The starting design is a 64-residue helical minibinder that lies against helices and strands of an ArnR1-like winged helix-turn-helix protein from Nitrososphaerota.

Target: MPSSNTQENDESVSTPFLKHQYRTSFGITWDILRACMEAGIDGISVFKISQKANLSHSVVVDNCRRLTNVGIIKTNRIKKKYIFTITEKGIKFFYELEKFHDTIKEINIRY

Starting binder: MTLEEIEKAIEKEDDSPEVIAKIADELIKYYKEKGIEIDVIDKLFDFDDDPYAVFRYLLEKLKQ

Predicted starting complex, target first:
Amino acid sequence: MPSSNTQENDESVSTPFLKHQYRTSFGITWDILRACMEAGIDGISVFKISQKANLSHSVVVDNCRRLTNVGIIKTNRIKKKYIFTITEKGIKFFYELEKFHDTIKEINIRY
Amino acid sequence: MTLEEIEKAIEKEDDSPEVIAKIADELIKYYKEKGIEIDVIDKLFDFDDDPYAVFRYLLEKLKQ
């Protein structure tokens, strides 16, 4: 079942893990966590994640709730905005995802 | 959602992230139909501290 992002127009600068009409839960998690890693300790809003990951705002919120529940990110309310920061557990998890992503990308490039 | 439903939702100012995300997604559907770049709209949300202020601005522009 697709993870709700119906758009596949994000392929020119970086190749998504799956370039077709569907993005897996793995690919969504990877894109969200990459955005969080790039933001660093300042954190990142729903709107910025949505822009960077090419995901609807609802998909971002749903996934960030799940990632918060397992301790991979932390949700902060600053003034009237929700800001997400990656945790130490999340950084370790992202490192494993990045290693896996690189392995899959290497396989696709050779063919 | 219709614009009237969006306007009523904006007036409630529900603070849950789910409602805020839903309103944003619904407004953006109208802007996409007009060919306006979504990244510009999302930058407005990052600039303003209050997402509902941005929602009101975006709704007003759609009604013009």

Binder helix 2 runs past target His57 and Val61, with its Asp25 hydrogen-bonding to target His57 and Ser58. Binder Phe45 and Pro51 rest on target Phe47, and acidic binder residues pair with target Arg65, Arg77, Lys79 and Lys80. Every structure and every effect on binding described here is computed, not measured.

## Round 1

With p.Ile20Gln, the design is predicted to bind more weakly. In helix 2, Ile20 grazes target Phe47 and Tyr82, whereas Gln reaches only Tyr82. Binder Asp42 also loses its hydrogen bond to target His57. A polar amide probably suits this aromatic patch poorly.

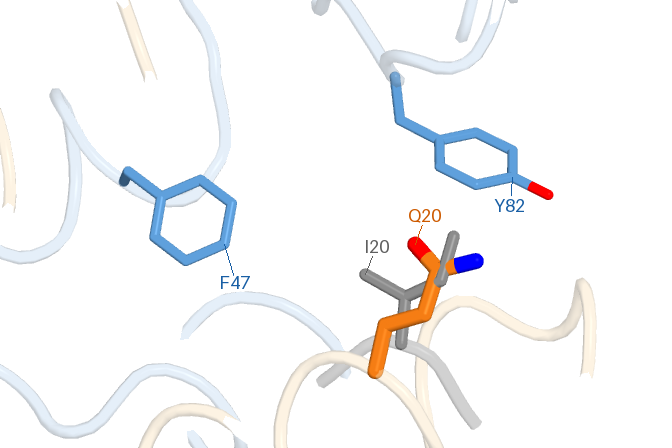
p.Ile20Gln beside target Phe47 and Tyr82, with the old side chain gray, the new one orange and target residues blue. These views use one predicted model apiece and draw its polar contacts as dashes; the discussion ignores those that don't recur across predictions.

## Round 2

The p.Lys22Gly/p.Ala24Lys/p.Asp25Gln variant is predicted to bind far more weakly, with no reliable placement on the target. In the baseline, Ala24 sits against target His57, and Asp25 bonds to the backbone and side chains of target His57 and Ser58. Crowding, lost hydrogen bonds or a helix loosened by glycine could each contribute.

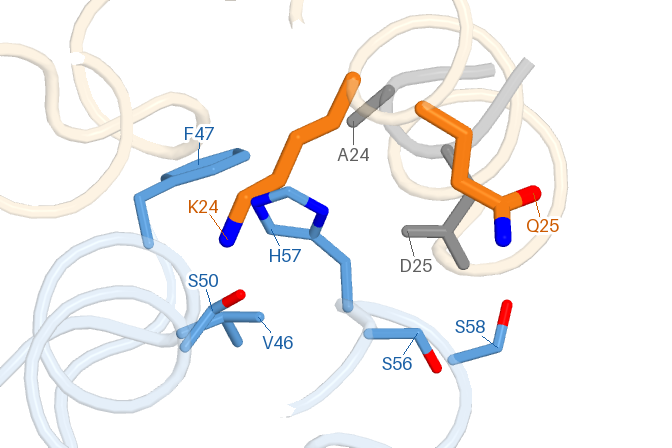
p.Asp25Gln/p.Ala24Lys overlaid on the earlier pose, near target Phe47, Ser56, His57 and Ser58.

## Round 3

After p.Asp25Glu/p.Asp46Ala/p.Asp50Tyr, predicted binding is much weaker and the binding mode is unresolved. The variant lengthens the hydrogen-bonding side chain at 25, removes an acid near target Lys48, and replaces Asp50, the salt-bridge partner of target Lys80. These effects cannot be separated here.

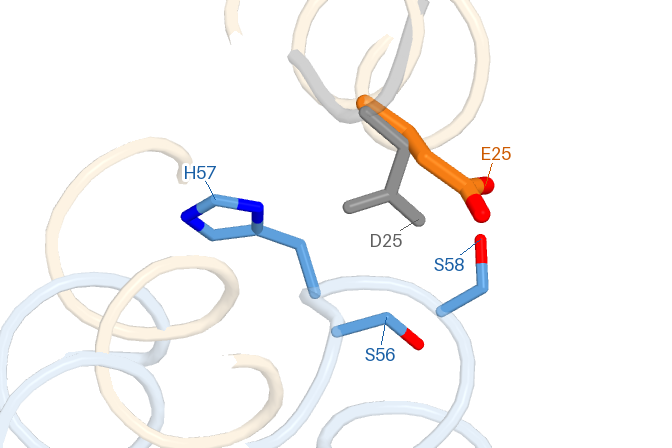
p.Asp25Glu overlaid on the earlier pose, beside target Ser56, His57 and Ser58.

## Round 4

On its own, p.Asp25Glu is predicted to bind far more weakly, again without a dependable pose. Glu keeps the charge but adds a methylene, so the hydrogen bonds to target His57 and Ser58 appear to require the exact reach of Asp. This change could account for round 3 by itself.

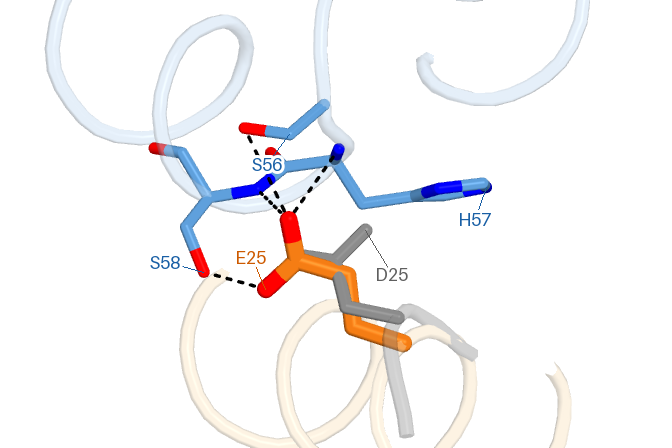
p.Asp25Glu beside target Ser56, His57 and Ser58.

## Round 5

The p.Asp48Asn variant is predicted to bind more tightly and becomes the baseline. Both versions of this loop residue make a backbone hydrogen bond to target Lys81, so its contacts do not explain the gain. Removing a charge may ease repulsion within the binder's Asp-rich loop.

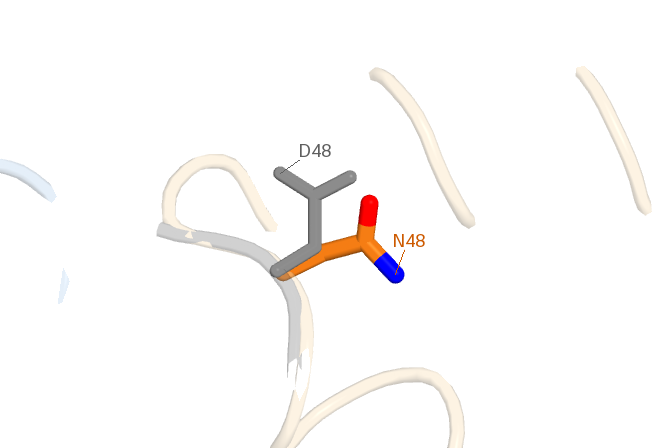
p.Asp48Asn, with no target residue near enough to draw.

## Round 6

Repeated on the new baseline, p.Ile20Gln is again predicted to bind more weakly. The light contact with target Phe47 disappears as before, and a new salt bridge between binder Asp46 and target Lys48 evidently does not compensate.

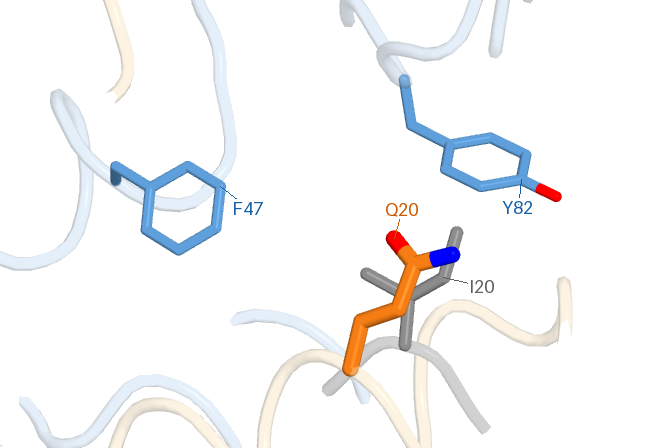
p.Ile20Gln beside target Phe47 and Tyr82.

## Round 7

With p.Asp42Pro/p.Phe45Leu/p.Asn48Asp, the binder is predicted to bind more weakly. Pro42 cannot make Asp42's hydrogen bond to target His57 and may strain helix 3. Leu45 still meets target Phe47, but positions 45 and 48 both lose their backbone bonds to target Lys81. Reversing round 5 probably contributes.

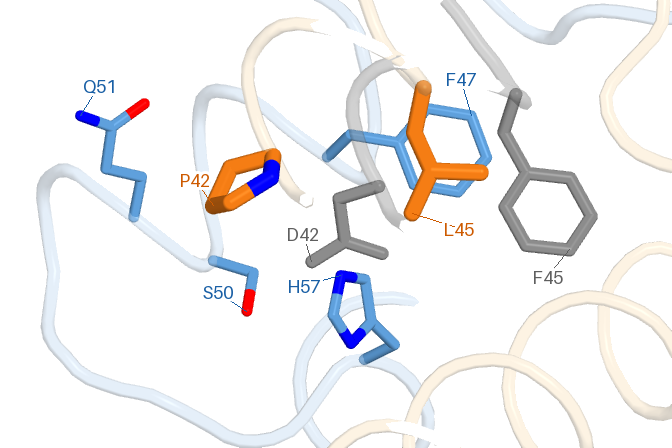
p.Asp42Pro/p.Phe45Leu near target Phe47, Ser50, Gln51 and His57.

## Round 8

The p.Glu18Tyr/p.Asp25Arg/p.Lys43Thr design is predicted to bind much more weakly and finds no convincing position. Tyr cannot replace Glu18's salt bridge to target Arg65, and Arg puts a long cation where Asp25 accepts hydrogen bonds. Lys43 only brushes target Gln51, making it a less likely cause.

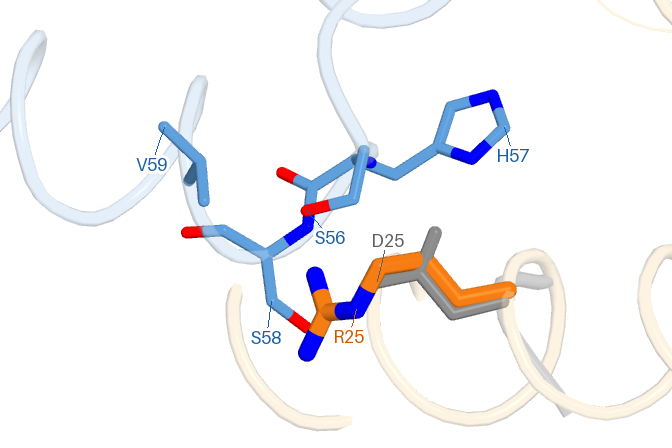
p.Asp25Arg overlaid on the earlier pose, beside target Ser56, His57, Ser58 and Val59.

## Round 9

For p.Asp25Ile/p.Glu37Val/p.Phe45Met, the prediction is far weaker binding, with the complex left uncertain. The Ile side chain offers no hydrogen bonds to target His57 or Ser58. Given round 4, this is the likeliest cause, although Met45 also replaces a ring that rests on target Phe47.

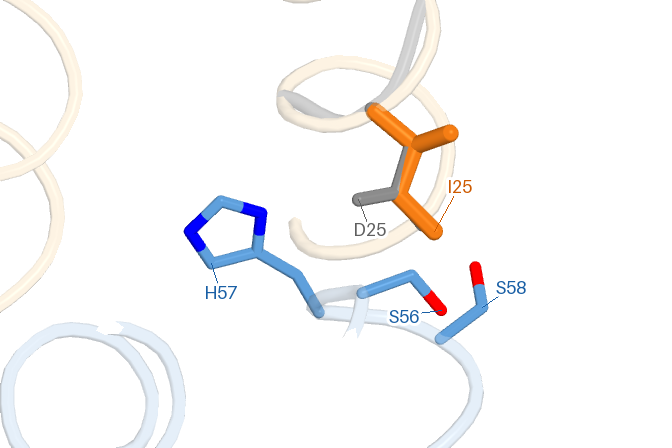
p.Asp25Ile overlaid on the earlier pose, beside target Ser56, His57 and Ser58.

## Round 10

Alone, p.Phe45Leu is predicted to bind about as tightly as the baseline and is not retained. Leu keeps the contact with target Phe47, suggesting that an aromatic ring is unnecessary. The backbone bond to target Lys81 goes, while binder Asp39 and Lys43 gain contacts with target Gln51.

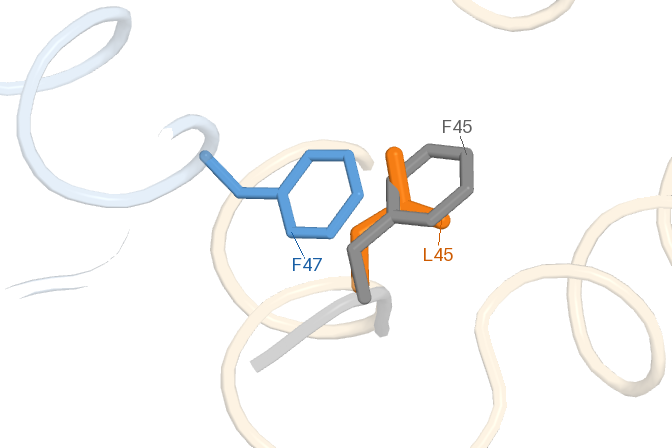
p.Phe45Leu beside target Phe47.

## Round 11

The p.Ala24His/p.Asp25Lys/p.Pro51Glu variant is predicted to bind far more weakly. It adopts a different pose in which none of the new residues consistently touches the target. Positions 24 and 25 leave target His57, and position 51 leaves target Phe47 and Lys80. Losing Asp25 may be sufficient.

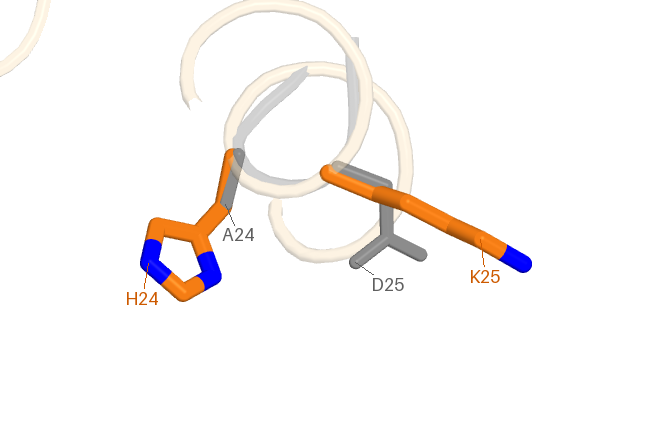
p.Asp25Lys/p.Ala24His with the old binder overlaid on the new pose and no target residue near enough to draw.

## Round 12

With p.Asp15Glu/p.Asp39Tyr/p.Glu60Lys, the design is predicted to bind more tightly, and all three changes enter the baseline. In its loop, Glu15 preserves the salt bridge to target Arg77 and the backbone bond to target Tyr82. Tyr39 touches target Gln51 less than Asp did, and position 60 lies off the interface. The contacts leave the gain unexplained.

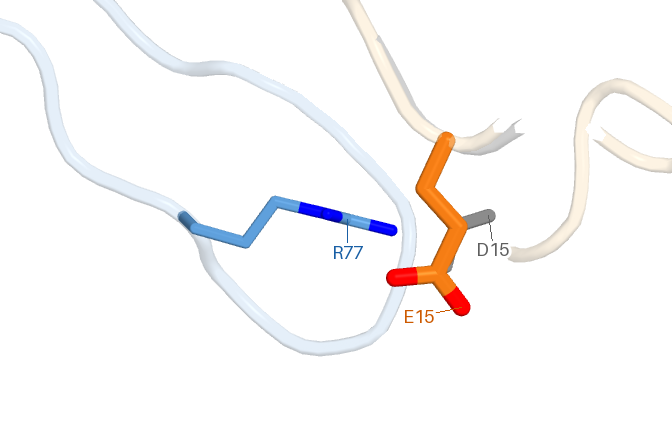
p.Asp15Glu beside target Arg77.

## Round 13

The combination p.Pro17Ile/p.Ile20Gln/p.Phe45Leu leaves predicted binding about level, and the baseline stays. Pro17 touches target Val61 and Tyr82, while Ile extends this nonpolar contact to target Val46 and Phe84. Leu45 remains on target Phe47, but Gln20 loses it. Better packing at 17 may offset the cost of Gln20.

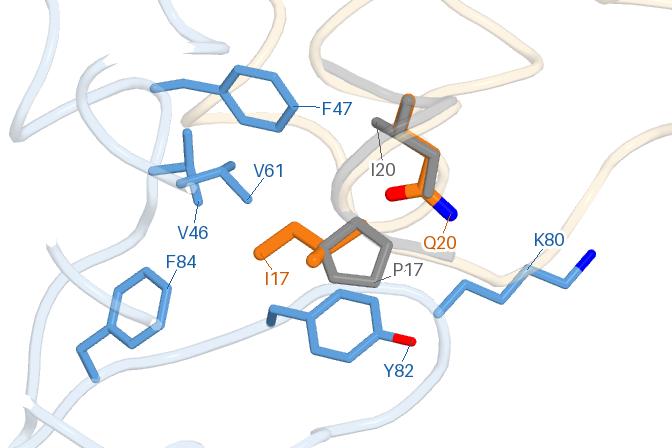
p.Pro17Ile/p.Ile20Gln among target Val46, Phe47, Val61, Lys80, Tyr82 and Phe84.

## Round 14

The p.Pro17Ile/p.Ile28Val/p.Phe45Leu variant is predicted to bind more tightly and becomes the baseline. Ile17 again fills the patch formed by target Val46, Val61, Tyr82 and Phe84, and the retained Ile20 now sits firmly against target Phe47, alongside Leu45. Val28, like Ile, only skims target His57. The added nonpolar packing plausibly drives the gain, but no variant isolates it.

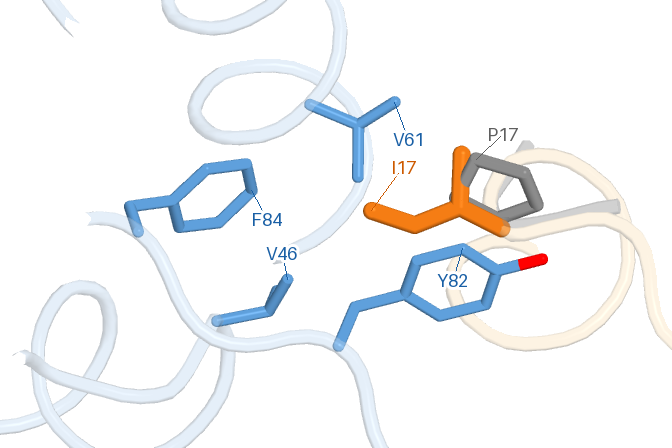
p.Pro17Ile among target Val46, Val61, Tyr82 and Phe84.

## Round 15

After p.Ala21Asn/p.Lys22Gly/p.Asn48Met, the binder is predicted to bind much more weakly, and its placement is unreliable. Ala21 fits against target His57 and Val61, where Asn may be too large. Gly22 could also destabilize helix 2, and Met48 could disturb the loop that bonds to target Lys81.

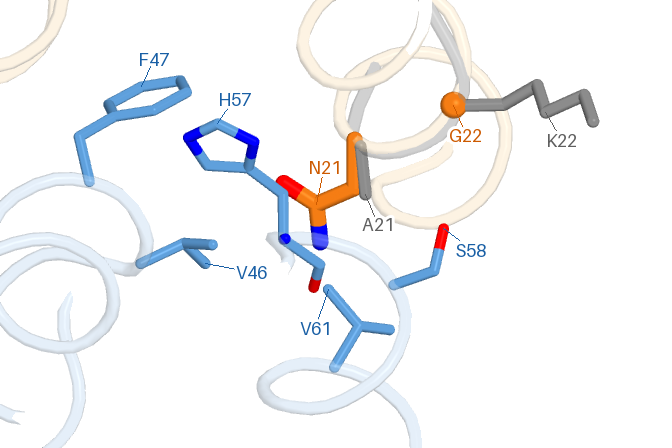
p.Ala21Asn/p.Lys22Gly overlaid on the earlier pose, near target His57, Ser58 and Val61.

## Round 16

Far weaker binding is predicted for p.Ile17Val/p.Glu18Met/p.Pro51Tyr, with no trustworthy pose. Val shortens the side chain in the nonpolar patch, Met removes the charge that pairs with target Arg65, and Tyr adds bulk where Pro51 meets target Phe47 and Lys80. Any of these could contribute.

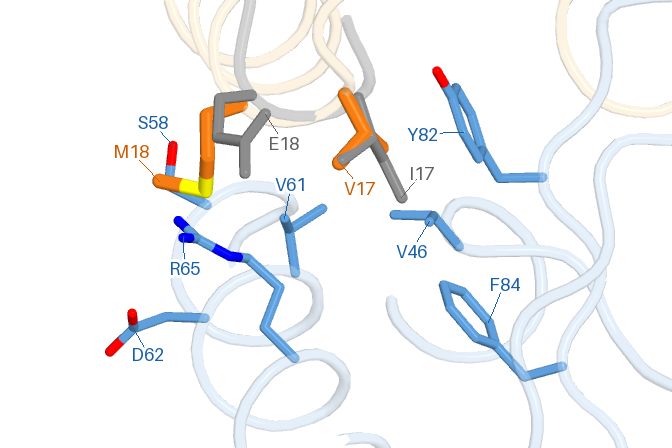
p.Ile17Val/p.Glu18Met near target Val46, Val61, Arg65, Tyr82 and Phe84.

## Round 17

The p.Lys22Arg/p.Asp42Pro/p.Arg56Lys design is predicted to bind more weakly. Pro42 keeps the contact with target Gln51 but lacks the hydrogen bond to target His57, as in round 7. It is the probable cause, since position 22 still only grazes target Ser58 and binder position 56 stays off the interface.

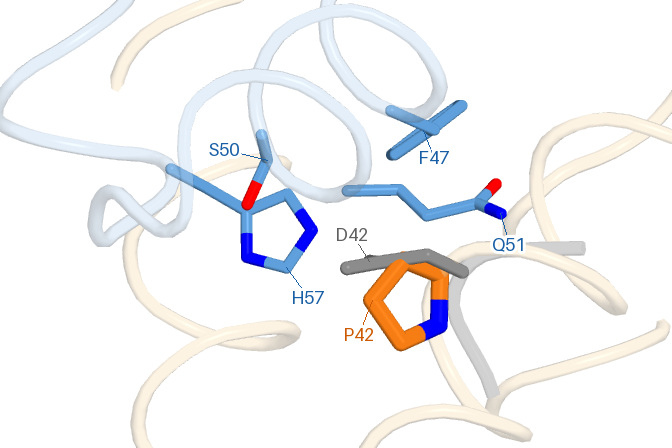
p.Asp42Pro near target Phe47, Ser50, Gln51 and His57.

## Round 18

With p.Ala21Met/p.Lys22Arg/p.Asn48Asp, the design is predicted to bind far more weakly and has no well-defined pose. Arg22 and Asp48 have each appeared in variants that stayed docked. This points, without proving it, to Met21 crowding target His57 and Val61.

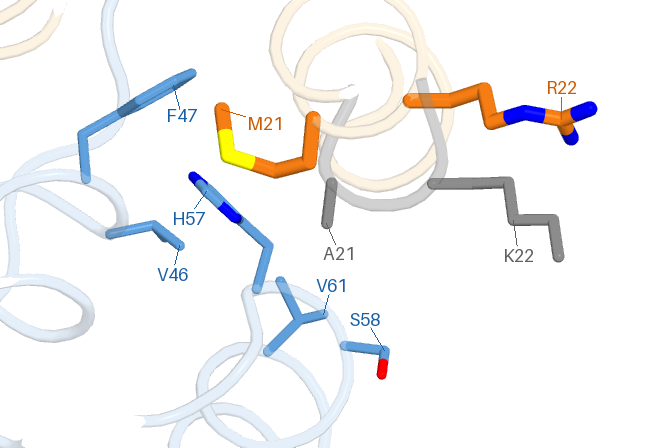
p.Ala21Met/p.Lys22Arg overlaid on the earlier pose, near target His57, Ser58 and Val61.

## The resulting design

The best design comes from round 14 and carries p.Asp15Glu/p.Pro17Ile/p.Ile28Val/p.Asp39Tyr/p.Phe45Leu/p.Asp48Asn/p.Glu60Lys. It is predicted to bind far more tightly than the starting design, with a confidently modelled interface.

Final binder: MTLEEIEKAIEKEDESIEVIAKIADELVKYYKEKGIEIYVIDKLLDFNDDPYAVFRYLLKKLKQ

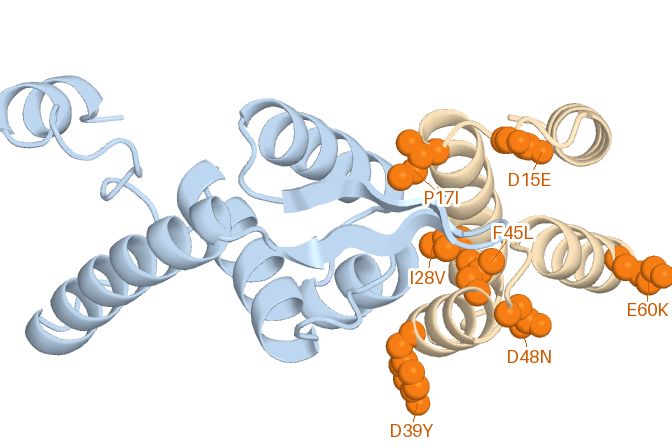
The final complex, with the target pale blue, the binder pale orange and side chains that differ from the start as orange spheres.

## What the target favors

The predictions most clearly favor Asp at binder position 25, hydrogen-bonded to target His57 and Ser58. Every variant that replaces it loses the pose, even with Glu alone. Binder Ala21, Ala24 and Asp42 also meet target His57. Larger residues at 21 or 24 and Pro at 42 appear best avoided, though each was tested only in combination.

Nonpolar side chains are favored next to this polar site: binder Ile17 against target Val46, Val61, Tyr82 and Phe84, and binder Ile20, Leu45 and Pro51 against target Phe47. Position 45 accepts Phe or Leu, whereas Gln at 20 weakens predicted binding.

Around the edge, the best model pairs binder Glu15, Glu18 and Asp50 with target Arg77, Arg65 and Lys80, respectively. More negative charge is not always preferred, however: at binder position 48, which bonds to target Lys81 through the backbone, the predictions favor neutral Asn over Asp.